Side-chain replacements in an antibody Fv directed at a MoaD/ThiS family protein

The target, a MoaD/ThiS family protein from a Peptococcaceae bacterium, had the sequence: MKIQVYFVCQEVVGDMKDGIYEVAEGSTIRDLFSVCEKENNIFIKDEYRRWLVFLADGKQAQWDTVLHKVNTVHIIRAAVGG

The starting Fv comprised these heavy and light variable domains: VH: QVQLVQSGAEVKKPGASVKVSCRASGYTFTRYFLHWVRQAPGQGLEWMGWSFPGSGSTNYTQKFQGRVTLTTDTSINTAYMELSRLRPDDTAVYYCARYIYSLFGKIEDNPWGQGTLVTVSS VL: QSVLTQPPSASGSPGQSVTISCTGTSNDDGDLDSVSWYQHHPGKAPKLMIYEVSKRLSGVPDRFSGSKSGNTASLTVSGLQAEDEADYYCNSTENGVNWVFGGGTKLTVL

The predicted pose of the binder on its target:
């Protein structure tokens, strides 16, 4: 499945590129993010991963959310203080 | 500096709708969640939901689901909160507030609008 | 859903210190580092005082301090002054973006 990804979290992910990323059917957000890391050769420390919020076709998703019929994912910097 | 400027006070009858605007400046409007909070007389602060202007996405608390609509117009950096089927207990001051984070150092601005009084009475 | 519990009131005399607690009742893990404190005077917008547990907003006096131990965050106001009389709210995030407010604490300066 092909997913358009937008990064609104350059503070966390640096120069990861917006674009179309391909994942297997039944992939999770975690699987999609791993593809993003590999294609950009940028790997995020575990301590910073909790600072990301995911919107899958506009609905908040979690790391273990399965991407079913999802076209677009926004990856956004989470707040660390209210 | 971050600034959120809200529309003026409103008086409404029960059953009507109200639409409050929140105009943003001093930051990139599309990169931050925007929250809506209200305070009824004698009550605490009550979170209503958020919008994300970058995607048009929203999330509402269960209490407001079906009555609140949050929208944004990124061409004028403005967010809107519409509340329908108004009741007298919707009388409150309504605030917009920007989500904050500090990975880039100190926060210098209060990220809240000035508030909009909505009065619902017969 | 997460609940933040605050005492409904607190008081102290000018020059003294007062501590206001904010206790979570949900899962308490490392991402509770999102606690903020707001000062609210009637007729004004809430004012952010403390964010990320212990960081002061620019222009906030250092007599306002925040801390956390376990699932309890604390706001300490030292050297109490008459203008500190206000409502104080703690706030945290769930799932990185959803807000939870405490019920508020009315601080009286005697």
């Amino acid at each position: 499945m092909k997913i358009q990804v937008y990064f609104v979290c350059q503070e966390v992910v640096g120069d990861m590129k917006d674009g179309i990323y391909e994942v297997a059917e039944g992939s999770t957000i975690r699987d999609l993010f791993s593809v993003c890391e590999k294609e950009n050769n940028i790997f995020i420390k575990d301590e910073y991963r909790r600072w990301l919020v995911f919107l899958a076709d506009g609905k908040q998703a979690q790391w273990d959310t399965v991407l079913h019929k999802v076209n677009t994912v926004h990856i956004i910097r989470a707040a660390v203080g209210g | 500096q971050v600034q959120l400027v809200q529309s003026g006070a409103e008086v409404k009858k029960p059953g009507a709708s109200v639409k409050v605007s929140c105009r943003a400046s001093g930051y990139t409007f599309t990169r931050y969640f925007l929250h809506w909070v209200r305070q009824a007389p004698g009550q605490g602060l009550e979170w209503m939901g958020w919008s994300f202007p970058g995607s048009g996405s929203t999330n509402y608390t269960q209490k407001f689901q079906g009555r609140v609509t949050l929208t944004t117009d990124t061409s004028i950096n403005t967010a809107y909160m519409e509340l329908s089927r108004l009741r007298p207990d919707d009388t409150a001051v309504y605030y917009c507030a920007r989500y904050i984070y500090s990975l880039f150092g100190k926060i210098e601005d209060n990220p809240w609008g000035q508030g909009t009084l909505v009065t619902v009475s017969s | 859903q997460s609940v933040l519990t605050q005492p409904p009131s607190a008081s102290g005399s000018p020059g003294q210190s007062v501590t206001i607690s904010c206790t979570g009742t949900s899962n308490d893990d490392g991402d509770l580092d999102s606690v903020s404190w707001y000062q609210h005077h009637p007729g004004k917008a809430p004012k952010l005082m403390i964010y990320e547990v212990s960081k002061r907003l620019s222009g906030v006096p250092d007599r306002f301090s925040g801390s956390k131990s376990g699932n309890t965050a604390s706001l300490t106001v030292s050297g109490l002054q008459a203008e500190d009389e206000a409502d104080y709210y703690c706030n945290s995030t769930e799932n990185g973006v959803n807000w939870v407010f405490g019920g508020g604490t009315k601080l009286t300066v005697l």

The site spanned target strand residues V8, V53, L55, H74 and I76, the helical Q10 and E11, loop residues including W51, G58 and Q60, and the C-terminal stretch from R77 to G82. Residues are numbered sequentially along each chain, without an antibody numbering scheme. All structures and binding outcomes here were computed rather than measured. In each round, a script applied replacements to the parent, the best design up to that point.

1. Heavy-chain G54Q with light-chain V97Q was predicted to bind far worse than the parent and was discarded. Heavy-chain G54, in CDR-H2, had grazed target H74, while light-chain V97, in CDR-L3, had rested against target V53. The variant could not be placed reliably on the target. Glutamine may have crowded the first position or been too polar for the second.

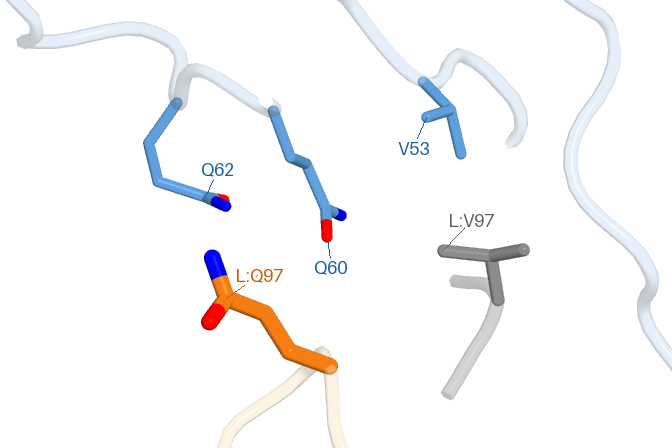
Light-chain V97Q near target V53, Q60 and Q62, laid onto the parent's pose, with the old side chain gray, the new one orange and target residues blue. Dashes in these pictures mark polar contacts in a single prediction; the text counts only contacts that most of the models share.

2. Heavy-chain T30I and S55Y were introduced together, and the predicted outcome was a steep decline, so neither was kept. T30, in CDR-H1, had made no consistent contact, whereas S55, in CDR-H2, had lain against target H74. No dependable complex emerged. A tyrosine ring may not have fitted where serine did, although the isoleucine could also have contributed.

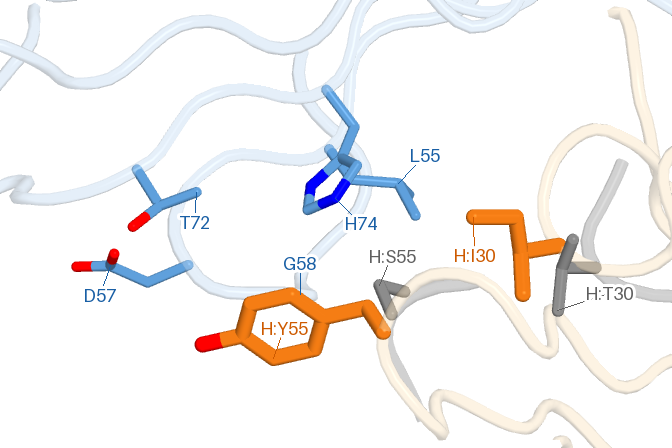
Heavy-chain S55Y and T30I, with target L55, G58 and H74.

3. For the heavy-chain F52E and F104R variant, predicted affinity fell sharply, and the parent was retained. F52, in CDR-H2, had covered target V8, L55 and I76, while F104, in CDR-H3, had only brushed target E11. The variant's position was uncertain. Burying a carboxylate against aliphatic side chains is costly, which made F52E the likelier cause.

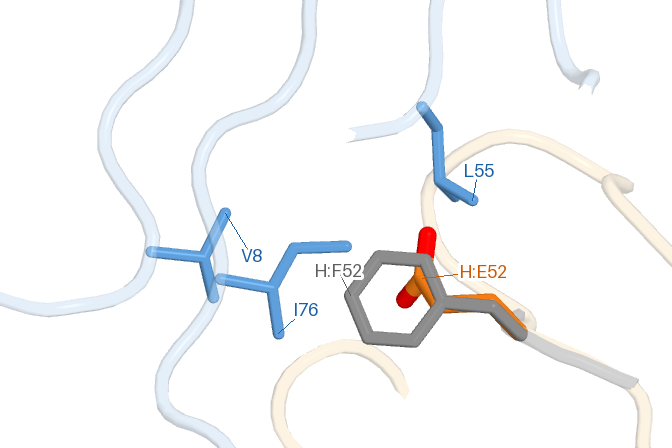
Heavy-chain F52E laid onto the parent's pose, beside target V8, L55 and I76.

4. Next to the parent, the heavy-chain S55R and Y99R variant was modelled as binding far worse and was rejected. S55 had adjoined target H74, and Y99, in CDR-H3, had leaned on target A79 and hydrogen-bonded to its backbone. With no reliable pose, one could only infer that a long, charged side chain suited at least one position poorly.

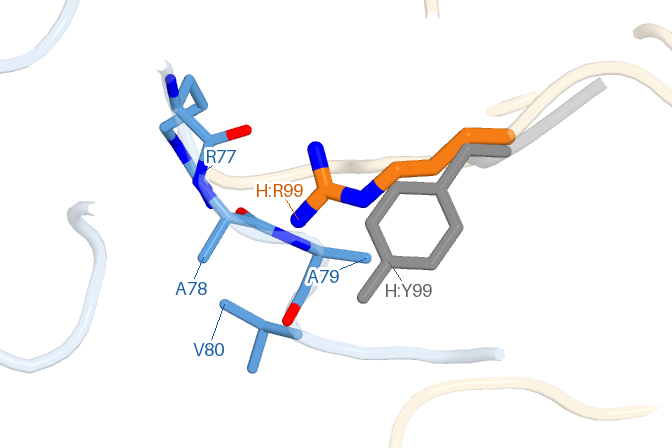
Heavy-chain Y99R laid onto the parent's pose, beside target R77, A78, A79 and V80.

5. With heavy-chain F52Q and I100K, the predicted complex seemed much more loosely bound, and both were dropped. F52 had occupied the hydrophobic patch of target V8, L55 and I76, and I100, in CDR-H3, had touched target G82. No convincing arrangement was found. As in round 3, a polar substitute for F52 accompanied a large decline, but again it was not the only replacement.

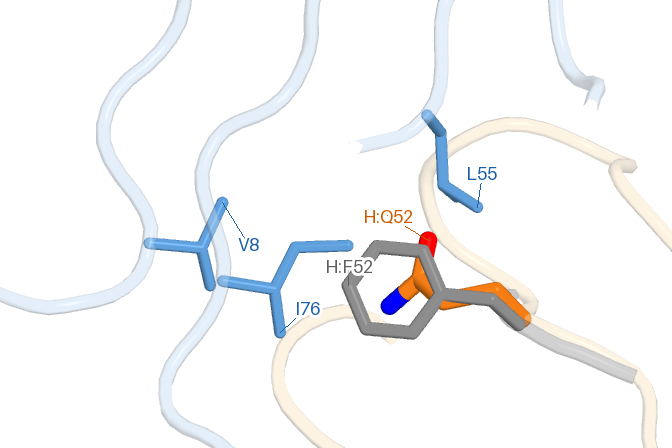
Heavy-chain F52Q laid onto the parent's pose, beside target V8, L55 and I76.

6. Under light-chain V97L alone, the interaction was predicted to be strongly disfavoured, and the parent stood. Valine had fitted against target V53, whereas the leucine variant had no trustworthy pose. Since leucine is also hydrophobic, the position probably selected for size and shape, a constraint that could also account for round 1.

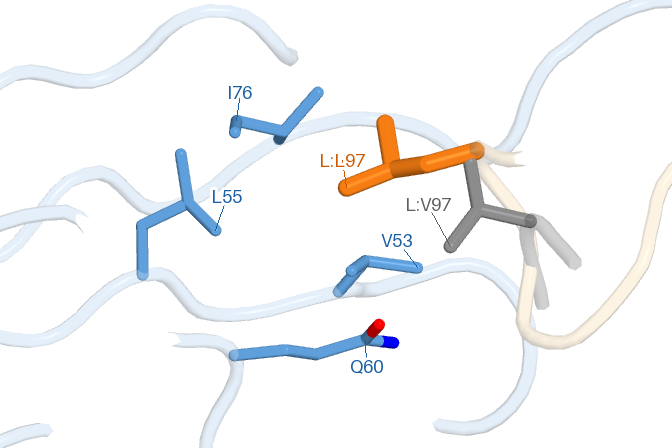
Light-chain V97L, with target V53, L55, Q60 and I76.

7. Heavy-chain R31K with F33I, both in CDR-H1, gave worse predicted binding than the parent and was set aside. R31 had lain on target V8, hydrogen-bonded to Q10 and formed a salt bridge with E11; the lysine paired with target D18 instead. F33 had covered target V53 and I76, but isoleucine merely skimmed V8. The Fv shifted, and heavy-chain F52 left target L55 and I76. New hydrogen bonds from heavy-chain S55 and S57 to target H74 apparently did not compensate.

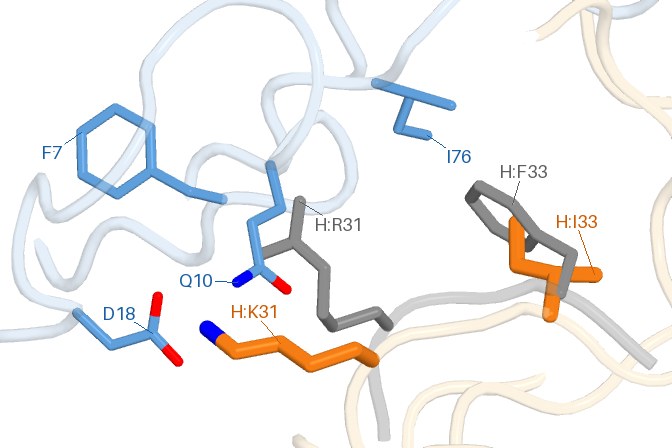
Heavy-chain R31K and F33I near target Q10, D18 and I76, with the parent laid onto the new pose.

8. Heavy-chain S57R and light-chain G30D were introduced, and the predicted result was a large decline, so both were abandoned. S57, in CDR-H2, had nestled against target G58 and hydrogen-bonded to its backbone; G30, in CDR-L1, had no regular partner. The variant's placement was unresolved. Arginine may have been too long for that close approach, though losing glycine could also have altered the light-chain loop.

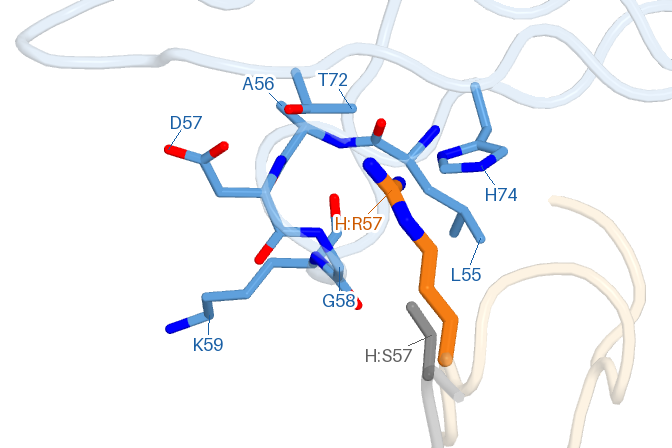
Heavy-chain S57R laid onto the parent's pose, beside target D57, G58 and K59.

9. For the light-chain S34H and T93F variant, computed affinity dropped steeply, and the parent was unchanged. S34, in CDR-L1, had met target V80, and T93, in CDR-L3, had lightly touched target A79 and G82. No credible complex was obtained. The new rings plausibly took up space needed by the target's tail.

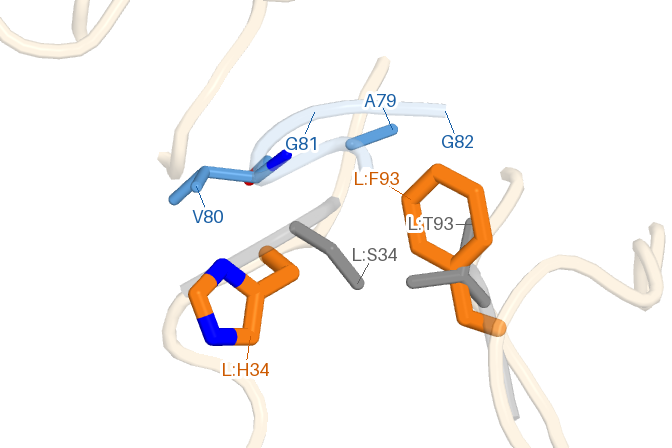
Light-chain S34H and T93F laid onto the parent's pose, beside target A79 to G82.

10. Compared with the parent, the light-chain G96E variant was expected to bind far worse and was not retained. This CDR-L3 glycine had sat at the edge of contact with target V53, A78 and A79. The variant could not be positioned with confidence. Glutamate may have lacked room among these nonpolar neighbours, or the loop may have needed glycine's backbone freedom.

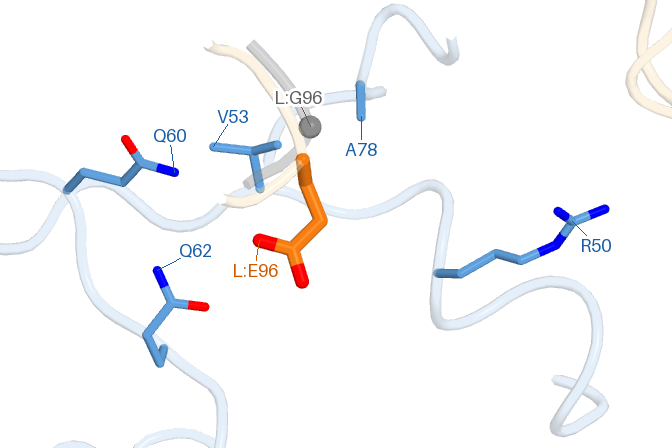
Light-chain G96E, with target V53, Q60 and A78.

11. With heavy-chain G54D and Y99F, the modelled association seemed much weaker, and the pair was discarded. G54 had just reached target H74, and Y99 had hydrogen-bonded to the target A79 backbone. No reliable structure resulted. Phenylalanine lacks tyrosine's hydroxyl, but G54 had also been replaced in round 1, so loss of the glycine was an equally reasonable explanation.

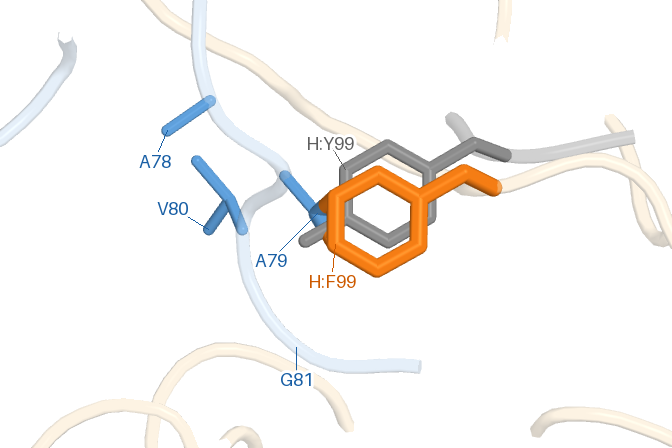
Heavy-chain Y99F, with target A78, A79, V80 and G81.

12. Under heavy-chain R31K alone, binding was predicted to be disfavoured, and arginine was kept. Lysine still rested on target V8 but lost the hydrogen bond to Q10 and the salt bridge with E11, despite added packing elsewhere on the target's tail. Positive charge alone thus seemed insufficient; arginine's broad guanidinium group probably allowed it to engage Q10 and E11 together.

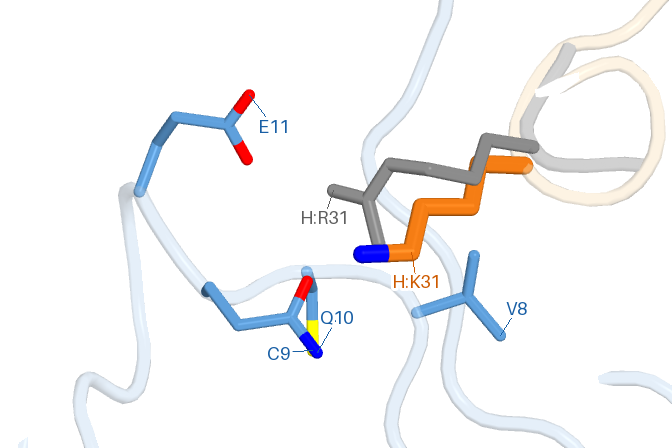
Heavy-chain R31K, with target V8, Q10 and E11.

13. Heavy-chain I100L with light-chain L32I was predicted to bind better and became the parent. Isoleucine at heavy-chain position 100 had contacted target G82, whereas leucine lay against G81. Light-chain position 32, in CDR-L1, had no persistent contact before or after. Leucine's different branching may have suited the tail, although the replacements were not tested separately.

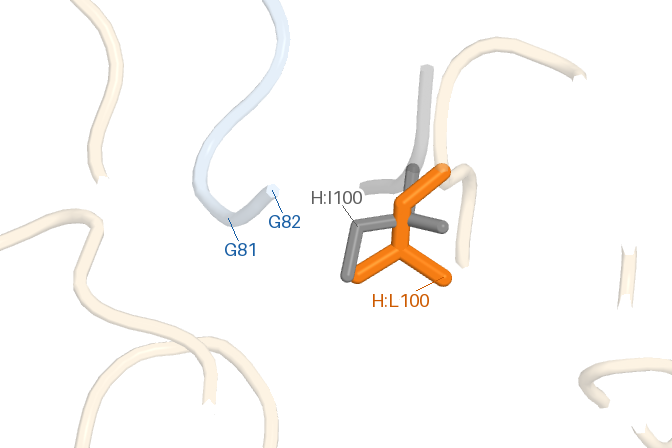
Heavy-chain I100L, with target G81 and G82.

14. Light-chain S34L and G96I were introduced, and predicted binding declined sharply, so neither was adopted. In the parent, S34 had touched target V80 and shared a backbone hydrogen bond with G81; leucine only grazed A79 and G81. Isoleucine, unlike the glycine, pressed against target V53, L55 and Q60, but light-chain V97 lost V53, and heavy-chain Y101 lost a hydrogen bond to target E11. The added bulk appeared to displace useful contacts.

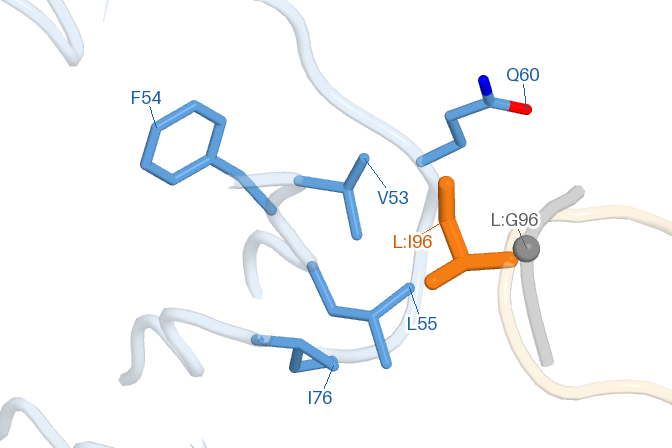
Light-chain G96I near target V53, L55 and Q60, with the parent laid onto the new pose.

15. For the light-chain T93V and N95Y variant, predicted affinity improved, and both CDR-L3 replacements were carried forward. Valine gave up threonine's marginal contact with target A79. N95 had hydrogen-bonded through its backbone to target Q60, whereas tyrosine lay against Q62. In the heavy chain, W50 gained target Q60, F104 gained W51 and E108 formed a salt bridge with R77, although Y101 lost its bond to E11. The benefit may have come from this wider resettling and could not be assigned to either replacement.

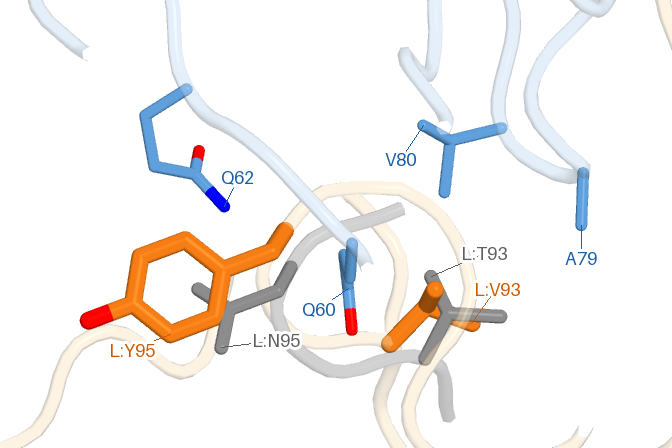
Light-chain N95Y and T93V, with target Q60, Q62, A79 and V80.

16. Next to the parent, the heavy-chain Y99P variant was predicted to bind better and was adopted. Tyrosine by then only packed against target A79, a contact that proline preserved. The neighbouring heavy-chain L100 gained packing on target V80 and backbone hydrogen bonds with V80 and G81. Proline's restricted backbone may have shaped CDR-H3 to pair with the tail. The tyrosine hydroxyl was dispensable, at least in this parent.

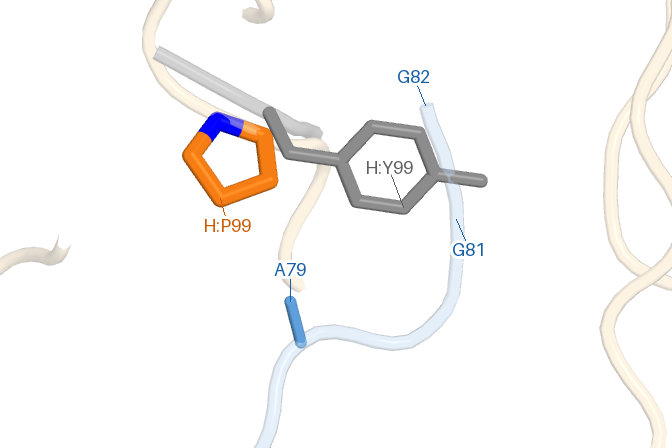
Heavy-chain Y99P, with target A79, G81 and G82.

The best design overall combined heavy-chain Y99P and I100L with light-chain L32I, T93V and N95Y. It had a confidently modelled interface and was predicted to bind far better than the starting Fv. Its sequence was: VH: QVQLVQSGAEVKKPGASVKVSCRASGYTFTRYFLHWVRQAPGQGLEWMGWSFPGSGSTNYTQKFQGRVTLTTDTSINTAYMELSRLRPDDTAVYYCARPLYSLFGKIEDNPWGQGTLVTVSS VL: QSVLTQPPSASGSPGQSVTISCTGTSNDDGDIDSVSWYQHHPGKAPKLMIYEVSKRLSGVPDRFSGSKSGNTASLTVSGLQAEDEADYYCNSVEYGVNWVFGGGTKLTVL

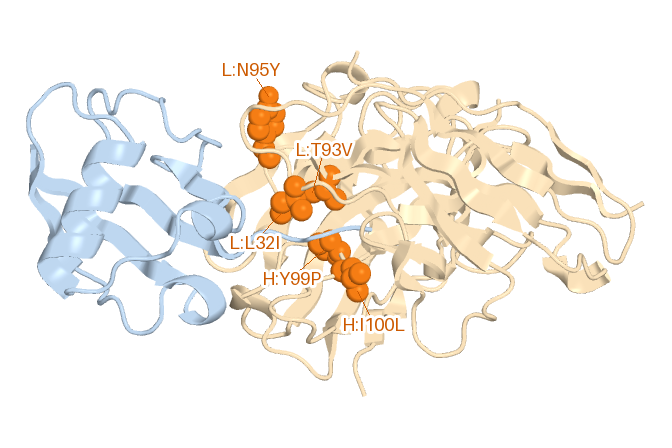
The whole final complex, with the target pale blue, the binder pale orange and the side chains that differ from the start as orange spheres.

Taken together, the predictions favoured a binder that covered the target's hydrophobic strands and held its tail by the backbone. Aromatic heavy-chain F33 and F52 covered target V8, V53 and I76, with W50 on L55, while heavy-chain R31 engaged target Q10 and E11. The tail was best accommodated by proline and leucine at heavy-chain positions 99 and 100, alongside heavy-chain Y101 and backbone hydrogen bonds to target G82 from light-chain Y38 and N91. At the periphery, light-chain Y95 met target Q62, and heavy-chain E108 paired with R77.

The clearest replacements to avoid, each disfavoured on its own, were heavy-chain R31K and light-chain G96E and V97L. Paired replacements argued more tentatively for keeping heavy-chain F33 and F52 aromatic, and for keeping heavy-chain G54, S55 and S57 and light-chain S34 small. Added bulk or charge at close contacts generally fared poorly in the predictions, which favoured nonpolar and aromatic adjustments in and around the two CDR3 loops.